# Nanobody variants against glutamate 5-kinase

The target was glutamate 5-kinase from Enterobacterales.

Target sequence: MRGATQAILERGSSLLPKGIKIVSGNFSRGEVIRIRNSEGRDIAHGVSRYNSDALRLIAGQHSQQIDAILGYEYGPVAVHRDDMIIR

Starting nanobody, numbered sequentially rather than by an antibody scheme: QVQLVESGGGLVQPGGSLRLSCAASGFSSSPLSRDTMGWFRQAPGQGLEAVAAISGSDRSKYYADSVKGRFTISRDNSKNTLYLQMNSLRAEDTAVYYCAATDLNPPRGRDPRIYWGQGTLVTVSS

Here is the predicted structure of the unmutated complex.
Amino acid sequence: MRGATQAILERGSSLLPKGIKIVSGNFSRGEVIRIRNSEGRDIAHGVSRYNSDALRLIAGQHSQQIDAILGYEYGPVAVHRDDMIIR
Amino acid sequence: QVQLVESGGGLVQPGGSLRLSCAASGFSSSPLSRDTMGWFRQAPGQGLEAVAAISGSDRSKYYADSVKGRFTISRDNSKNTLYLQMNSLRAEDTAVYYCAATDLNPPRGRDPRIYWGQGTLVTVSS
Repeated sequence: MRGATQAILERGSSLLPKGIKIVSGNFSRGEVIRIRNSEGRDIAHGVSRYNSDALRLIAGQHSQQIDAILGYEYGPVAVHRDDMIIR
Repeated sequence: QVQLVESGGGLVQPGGSLRLSCAASGFSSSPLSRDTMGWFRQAPGQGLEAVAAISGSDRSKYYADSVKGRFTISRDNSKNTLYLQMNSLRAEDTAVYYCAATDLNPPRGRDPRIYWGQGTLVTVSS
């Protein structure tokens, strides 16, 4: 896997931009990335809805701001819960 | 190919003002251009924060709550330059400021491209 996020993720929930603290590596939309907790441990893997550059721009932001910040949007989640494998 | 170069950073006292510029080359000037441009900042030990953005299509503007009323984003299409007027500067505004642009007309099958400048340092200190 080429990419990861450090994030706060509630059990059973999708990963939202607001929950992302750090984006690591370079990846395209549709790639599987690692989701890590604050201690750096993998807590899930999932399909990213945004490429790494886009995620870096919207990290920490409410999903309502995605279009204003990027100029486009692919929906409100960074990784949908249905596209995750919990570690 | 879009290239972005920031300038105008420096040392300024609290309460002061600074104007950042971002010169774009290869930036689309087409009547149908929809590129969005914005300013982002990163303070030492912190993540990247969106500061302001301006839509290419309708010129609508976004500002982070922390800068509303103090910062103004603008764009001069005749000079291919994005500006950030920063007034009433505070110590917490100290950061490297980056210009970014989203190319909304990428090659077939690719995501919109995001281009970054190299950054300009703003230090607000007594």

All structures and binding outcomes described here were computed predictions, not assay results.

## CDR1 and CDR3

The first candidate carried histidine in place of Thr36 in CDR1 and arginine in place of Pro107 in CDR3. It was predicted to outperform the starting design. His36 kept threonine's packing against target Leu70 and Gly71 and added a hydrogen bond to the backbone of target Ala68, plausibly through its longer reach. Neither residue at 107 made steady contact, and other contacts shifted, so neither edit could be credited alone. Both entered the template, the best design so far, on which each new candidate was built.

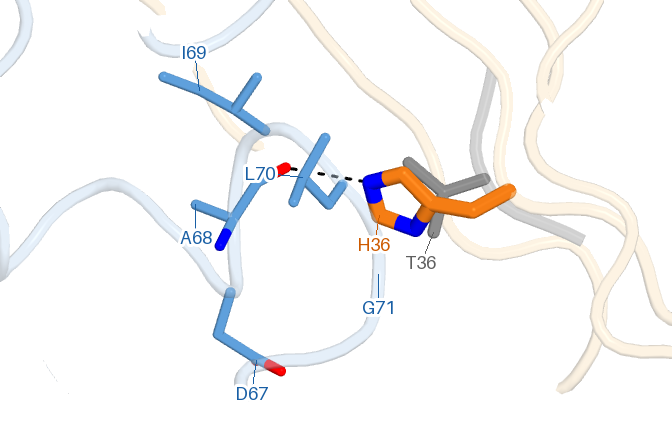
Histidine (orange) in place of Thr36 (gray), beside target Ala68, Leu70 and Gly71 (blue). The close-ups each come from a single predicted structure, whose polar contacts are dashed; the description keeps to bonds found in a majority of the models.

Leucine in place of both Thr102 and Ile114 in CDR3 greatly reduced predicted affinity. Thr102 had hydrogen-bonded to the backbone of target Leu70, which a leucine side chain cannot do, and Ile114 had rested against the helix bearing target Asp53, Ala54 and Leu57. No reliable complex was modelled, and the template stood.

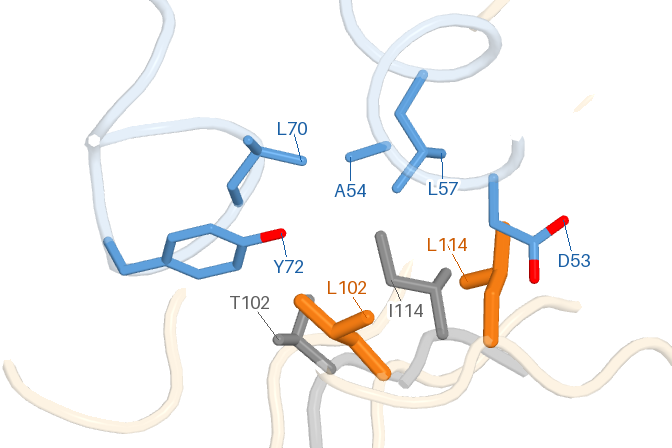
Leucines in place of Thr102 and Ile114, near target Leu57, Leu70 and Tyr72.

Modelling leucine in place of Ala100 and glutamine in place of Asp111 suggested poorer binding. Leu100 still touched target Leu57. Gln111 retained aspartate's contacts with target Arg29 but lost the packing and hydrogen bond to target Asn51, and its neighbours lost backbone hydrogen bonds. The longer side chain may have displaced this part of CDR3.

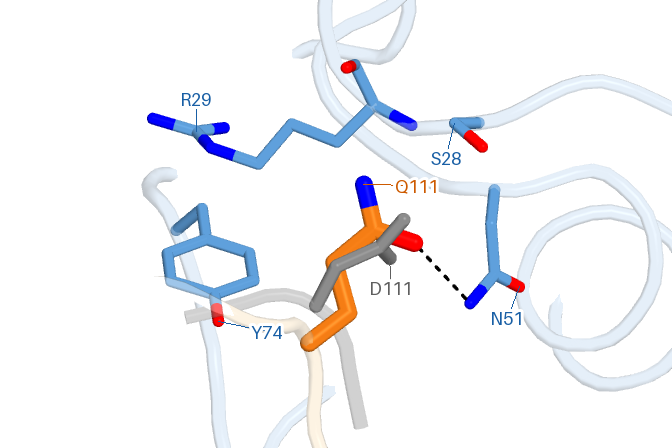
Glutamine in place of Asp111, near target Arg29, Asn51 and Tyr74.

With phenylalanine in place of Asp111 as the only edit, predicted target engagement fell sharply. The binder could not be placed with confidence. A bulky ring probably suited this polar site poorly, having no way to reproduce aspartate's hydrogen bond to target Asn51.

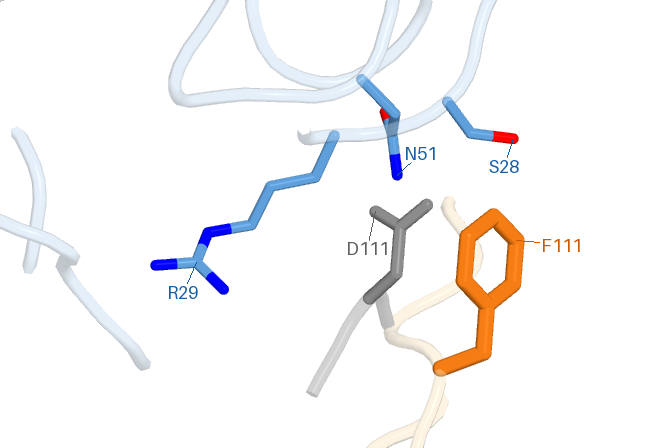
Phenylalanine in place of Asp111, overlaid on the template's pose near target Arg29 and Asn51.

## CDR1 and CDR2

With aspartate in place of His36 and tryptophan in place of Tyr62, the candidate was predicted to rank far below the template. Both original residues had contacted target Ala68, and CDR2's Tyr62 also touched target Gln65. No dependable structure emerged, but a charged aspartate would be unable to donate a hydrogen bond as histidine can.

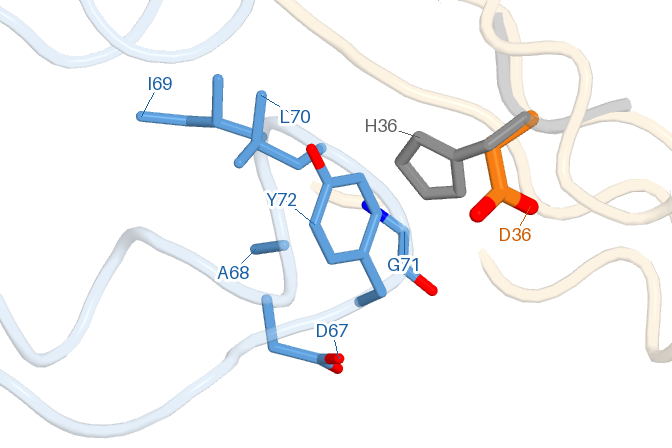
Aspartate in place of His36, overlaid on the template's pose near target Ala68, Leu70 and Gly71.

Threonine in place of Pro31 and phenylalanine in place of Leu32 gave better computed binding than the template. Neither position touched the target steadily before or after, although binder Leu104 gained packing against target Gly71. An indirect effect on loop shape was possible. Both edits were carried forward.

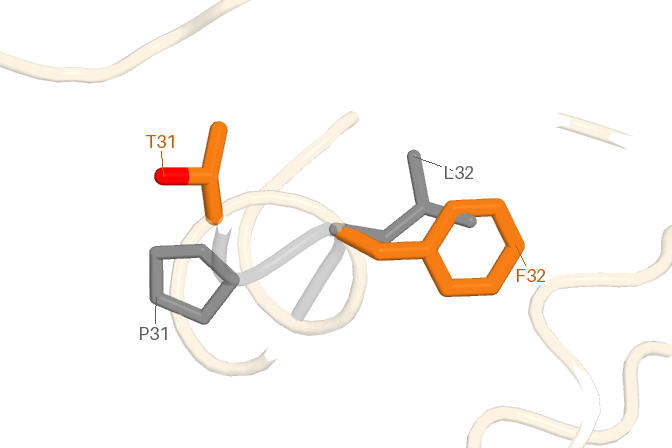
Threonine in place of Pro31 and phenylalanine in place of Leu32, with no target residue nearby.

## The loops around target Leu57, Ala68 and Tyr72

With histidine in place of Leu104 and threonine in place of Ile114, the binder was predicted to underperform the template by a wide margin. Leu104 had packed against target Gly71 and Tyr72, whereas histidine only grazed the glycine. Thr114 reduced isoleucine's contacts along the helix to a faint touch on target Leu57. Lost hydrophobic packing was a likely cause.

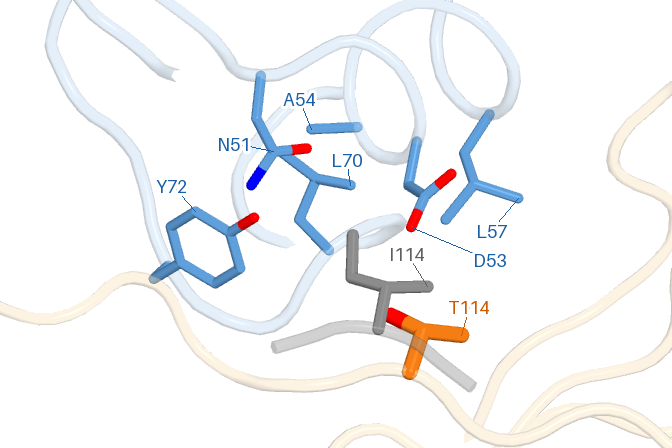
Threonine in place of Ile114, near target Asp53, Ala54 and Leu57.

Valine in place of Arg110 and glycine in place of Pro112 strongly reduced expected affinity. The backbone of Arg110 had hydrogen-bonded to target Tyr74, and Pro112 had lain against target Tyr72. The new arrangement was uncertain, but glycine may have removed both proline's packing surface and its rigidity.

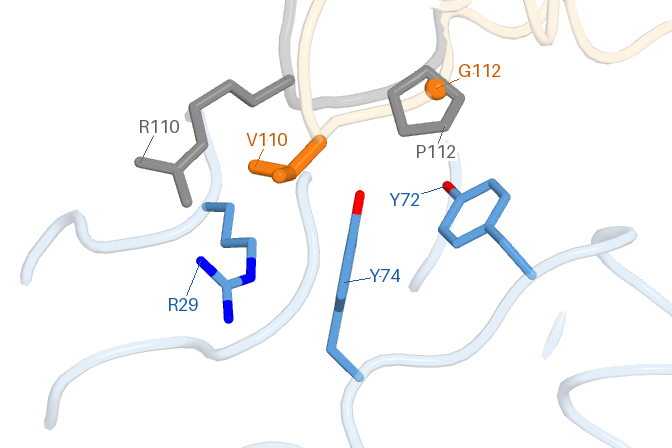
Valine in place of Arg110 and glycine in place of Pro112, near target Arg29, Tyr72 and Tyr74.

Calculations on phenylalanine in place of Ala53 in CDR2 and glutamine in place of Arg110 suggested much poorer binding, with no trustworthy complex. Ala53 had only brushed target Ala68 and Ile69, yet there may have been no room for a ring. Any effect of Gln110 on the backbone bond to target Tyr74 remained unknown.

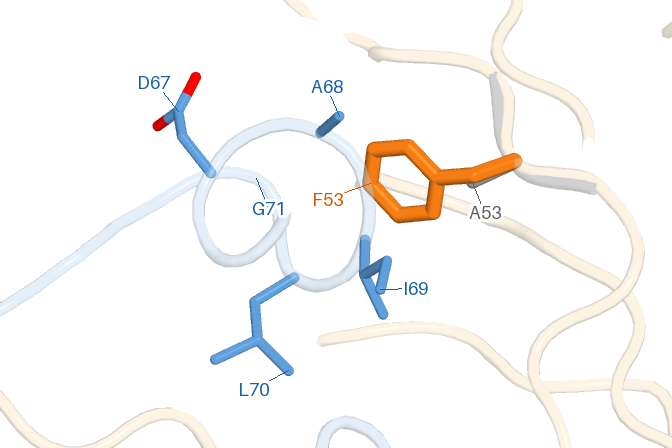
Phenylalanine in place of Ala53, overlaid on the template's pose near target Ala68 and Ile69.

Leucine in place of Asp35 in CDR1 improved predicted target engagement. Neither residue touched the target consistently, so the contacts did not explain the gain. Leu35 joined the template.

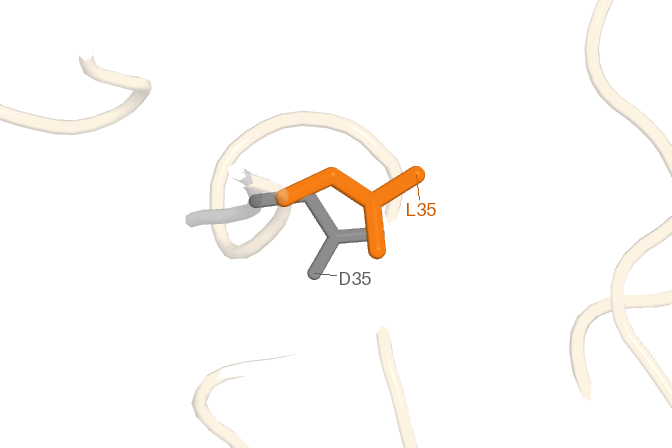
Leucine in place of Asp35, with no target residue nearby.

With threonine in place of Ile114, now alone, the candidate was predicted to rank below the template. Threonine kept contact with target Asp53 but lost target Ala54 and Leu57, while binder Ala100, Thr102 and Arg110 also lost interactions. Isoleucine's larger, nonpolar side chain apparently helped to seat CDR3.

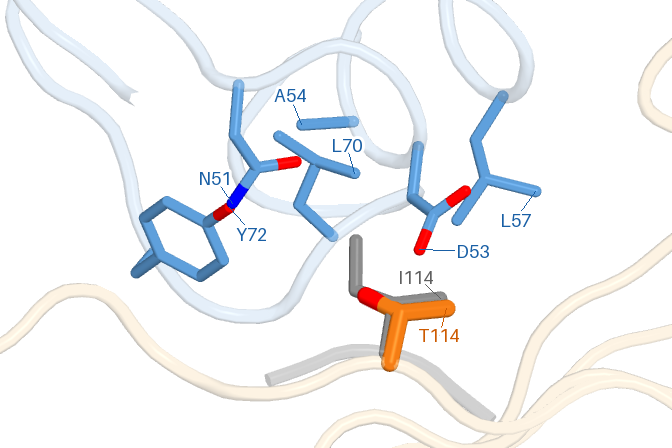
Threonine in place of Ile114, beside target Asp53, Ala54 and Leu57.

Valine in place of His36 and tryptophan in place of Arg110 gave worse computed binding. Val36 preserved packing against target Leu70 and Gly71 but lost the hydrogen bond to target Ala68. Trp110 removed a positive charge near target Arg29 and gained packing and a backbone hydrogen bond there. The loss at 36 may have outweighed these gains, though neither edit was tested alone.

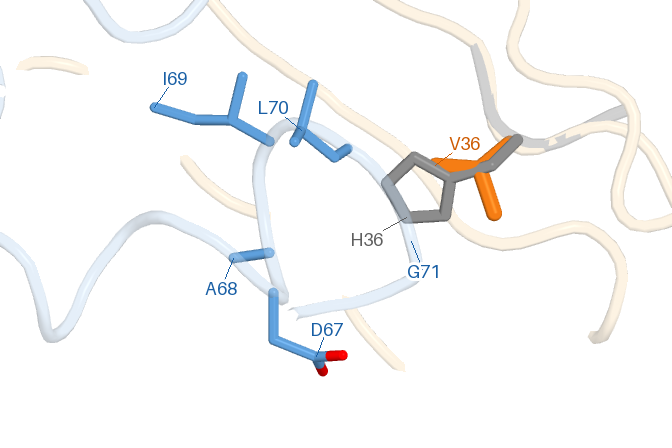
Valine in place of His36, near target Ala68, Leu70 and Gly71.

With arginine in place of His36 and isoleucine in place of Thr102, the binder was expected to underperform the template. Arg36 hydrogen-bonded to the target backbone at Ile69 as well as Ala68. Ile102 packed against target Leu57 and Leu70 but gave up threonine's hydrogen bond to the latter. That loss, with shifts elsewhere in CDR3, may have cost more than arginine added.

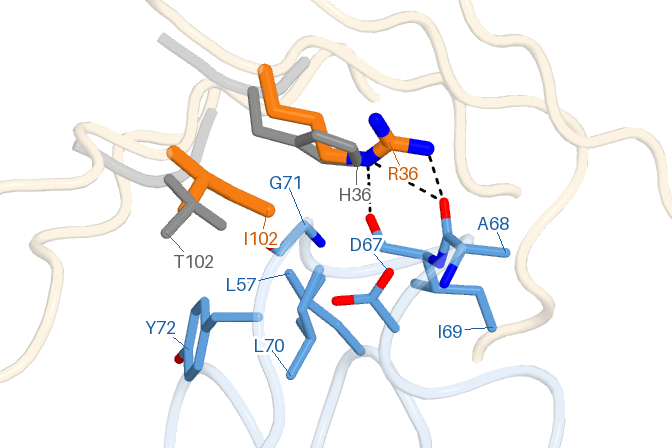
Arginine in place of His36 and isoleucine in place of Thr102, near target Leu57, Ala68, Ile69 and Leu70.

## The end of CDR3 and the neighbouring loops

Phenylalanine in place of Asp111 and tyrosine in place of Ile114 greatly lowered predicted affinity and left the binder's position unresolved. Tyrosine may have crowded the target helix where isoleucine had fitted, but Phe111 alone had already produced a large predicted loss.

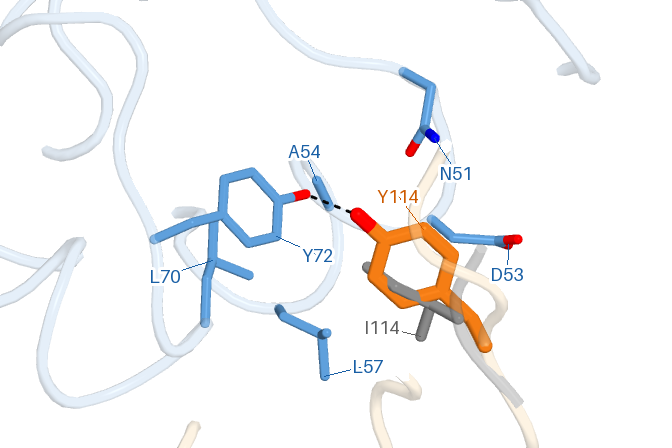
Tyrosine in place of Ile114, near target Asp53, Ala54 and Leu57.

Modelling glutamine in place of Tyr62 and isoleucine in place of Pro112 suggested far poorer binding. Tyr62 had covered target Gln65, Ala68 and Ile69. Pro112 had nestled against target Tyr72 and Tyr74, its backbone hydrogen-bonded to target Asn51. Losing either ring could have mattered, but no reliable structure showed how.

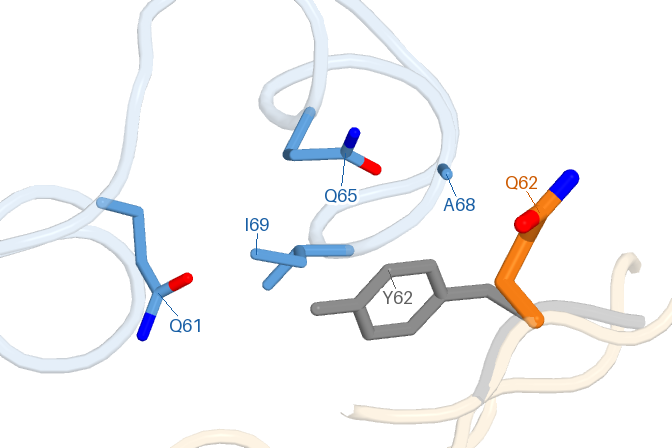
Glutamine in place of Tyr62, overlaid on the template's pose near target Gln65, Ala68 and Ile69.

With aspartate in place of His36 and glutamate in place of Asp111, predicted engagement dropped steeply, and the complex was ill defined. Glutamate kept the charge but may have been too long for the hydrogen bonds to target Arg29 and Asn51. Alternatively, Asp36 could have been responsible by breaking the bond to target Ala68.

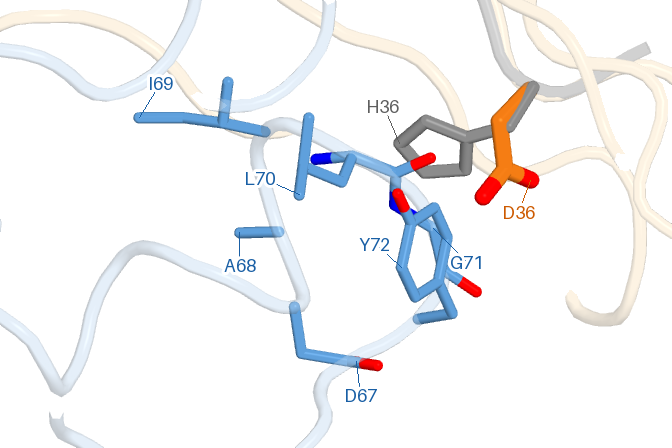
Aspartate in place of His36, overlaid on the template's pose beside target Ala68, Leu70 and Gly71.

With tyrosine in place of Asp111 and serine in place of Ile114, the candidate ranked far below the template in predicted binding. No convincing placement was found. Tyrosine probably crowded the site at target Arg29 and Asn51, while serine offered little nonpolar surface to target Leu57.

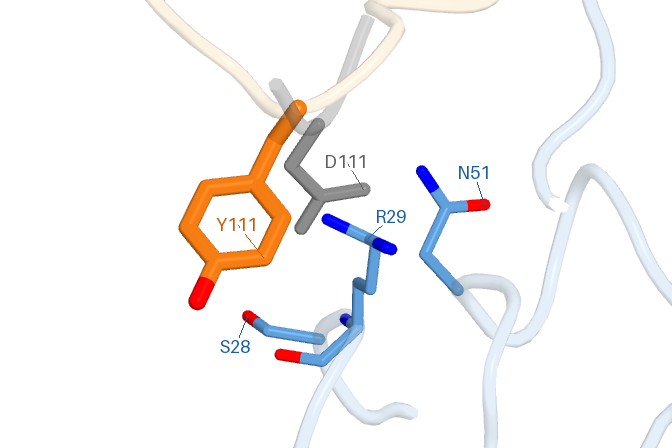
Tyrosine in place of Asp111, overlaid on the template's pose near target Arg29 and Asn51.

## The whole interface

The best design combined Thr31, Phe32, Leu35, His36 and Arg107. It was predicted to bind far better than the starting nanobody, and its interface was modelled with moderate confidence.

Final sequence: QVQLVESGGGLVQPGGSLRLSCAASGFSSSTFSRLHMGWFRQAPGQGLEAVAAISGSDRSKYYADSVKGRFTISRDNSKNTLYLQMNSLRAEDTAVYYCAATDLNPRRGRDPRIYWGQGTLVTVSS

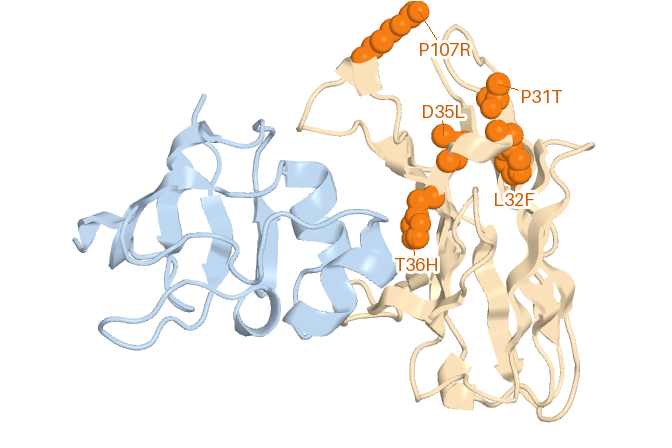
The final complex, with the target pale blue, the binder pale orange and the changed side chains as orange spheres.

The predictions favored an interface carried largely by CDR3. Single edits gave the clearest evidence: a short, polar aspartate at binder position 111 for target Arg29 and Asn51, and a hydrophobic isoleucine at 114 for target Ala54 and Leu57. Paired edits suggested keeping His36 and Thr102 for hydrogen bonds to the target backbone, nonpolar Leu104 and Pro112 against target Tyr72, and aromatic Tyr62 against target Gln65, Ala68 and Ile69. The binder's framework residues Phe40, Leu48, Ala50 and Trp116 covered the patch formed by target Leu57 and Ile69, but were never varied.

Away from direct contact, the predictions favored Leu35 and the pair Thr31 and Phe32 in CDR1. They disfavored an aromatic ring at 111, a small polar residue at 114 and, less certainly, aspartate at 36, bulk at 53 or a purely nonpolar side chain at 102.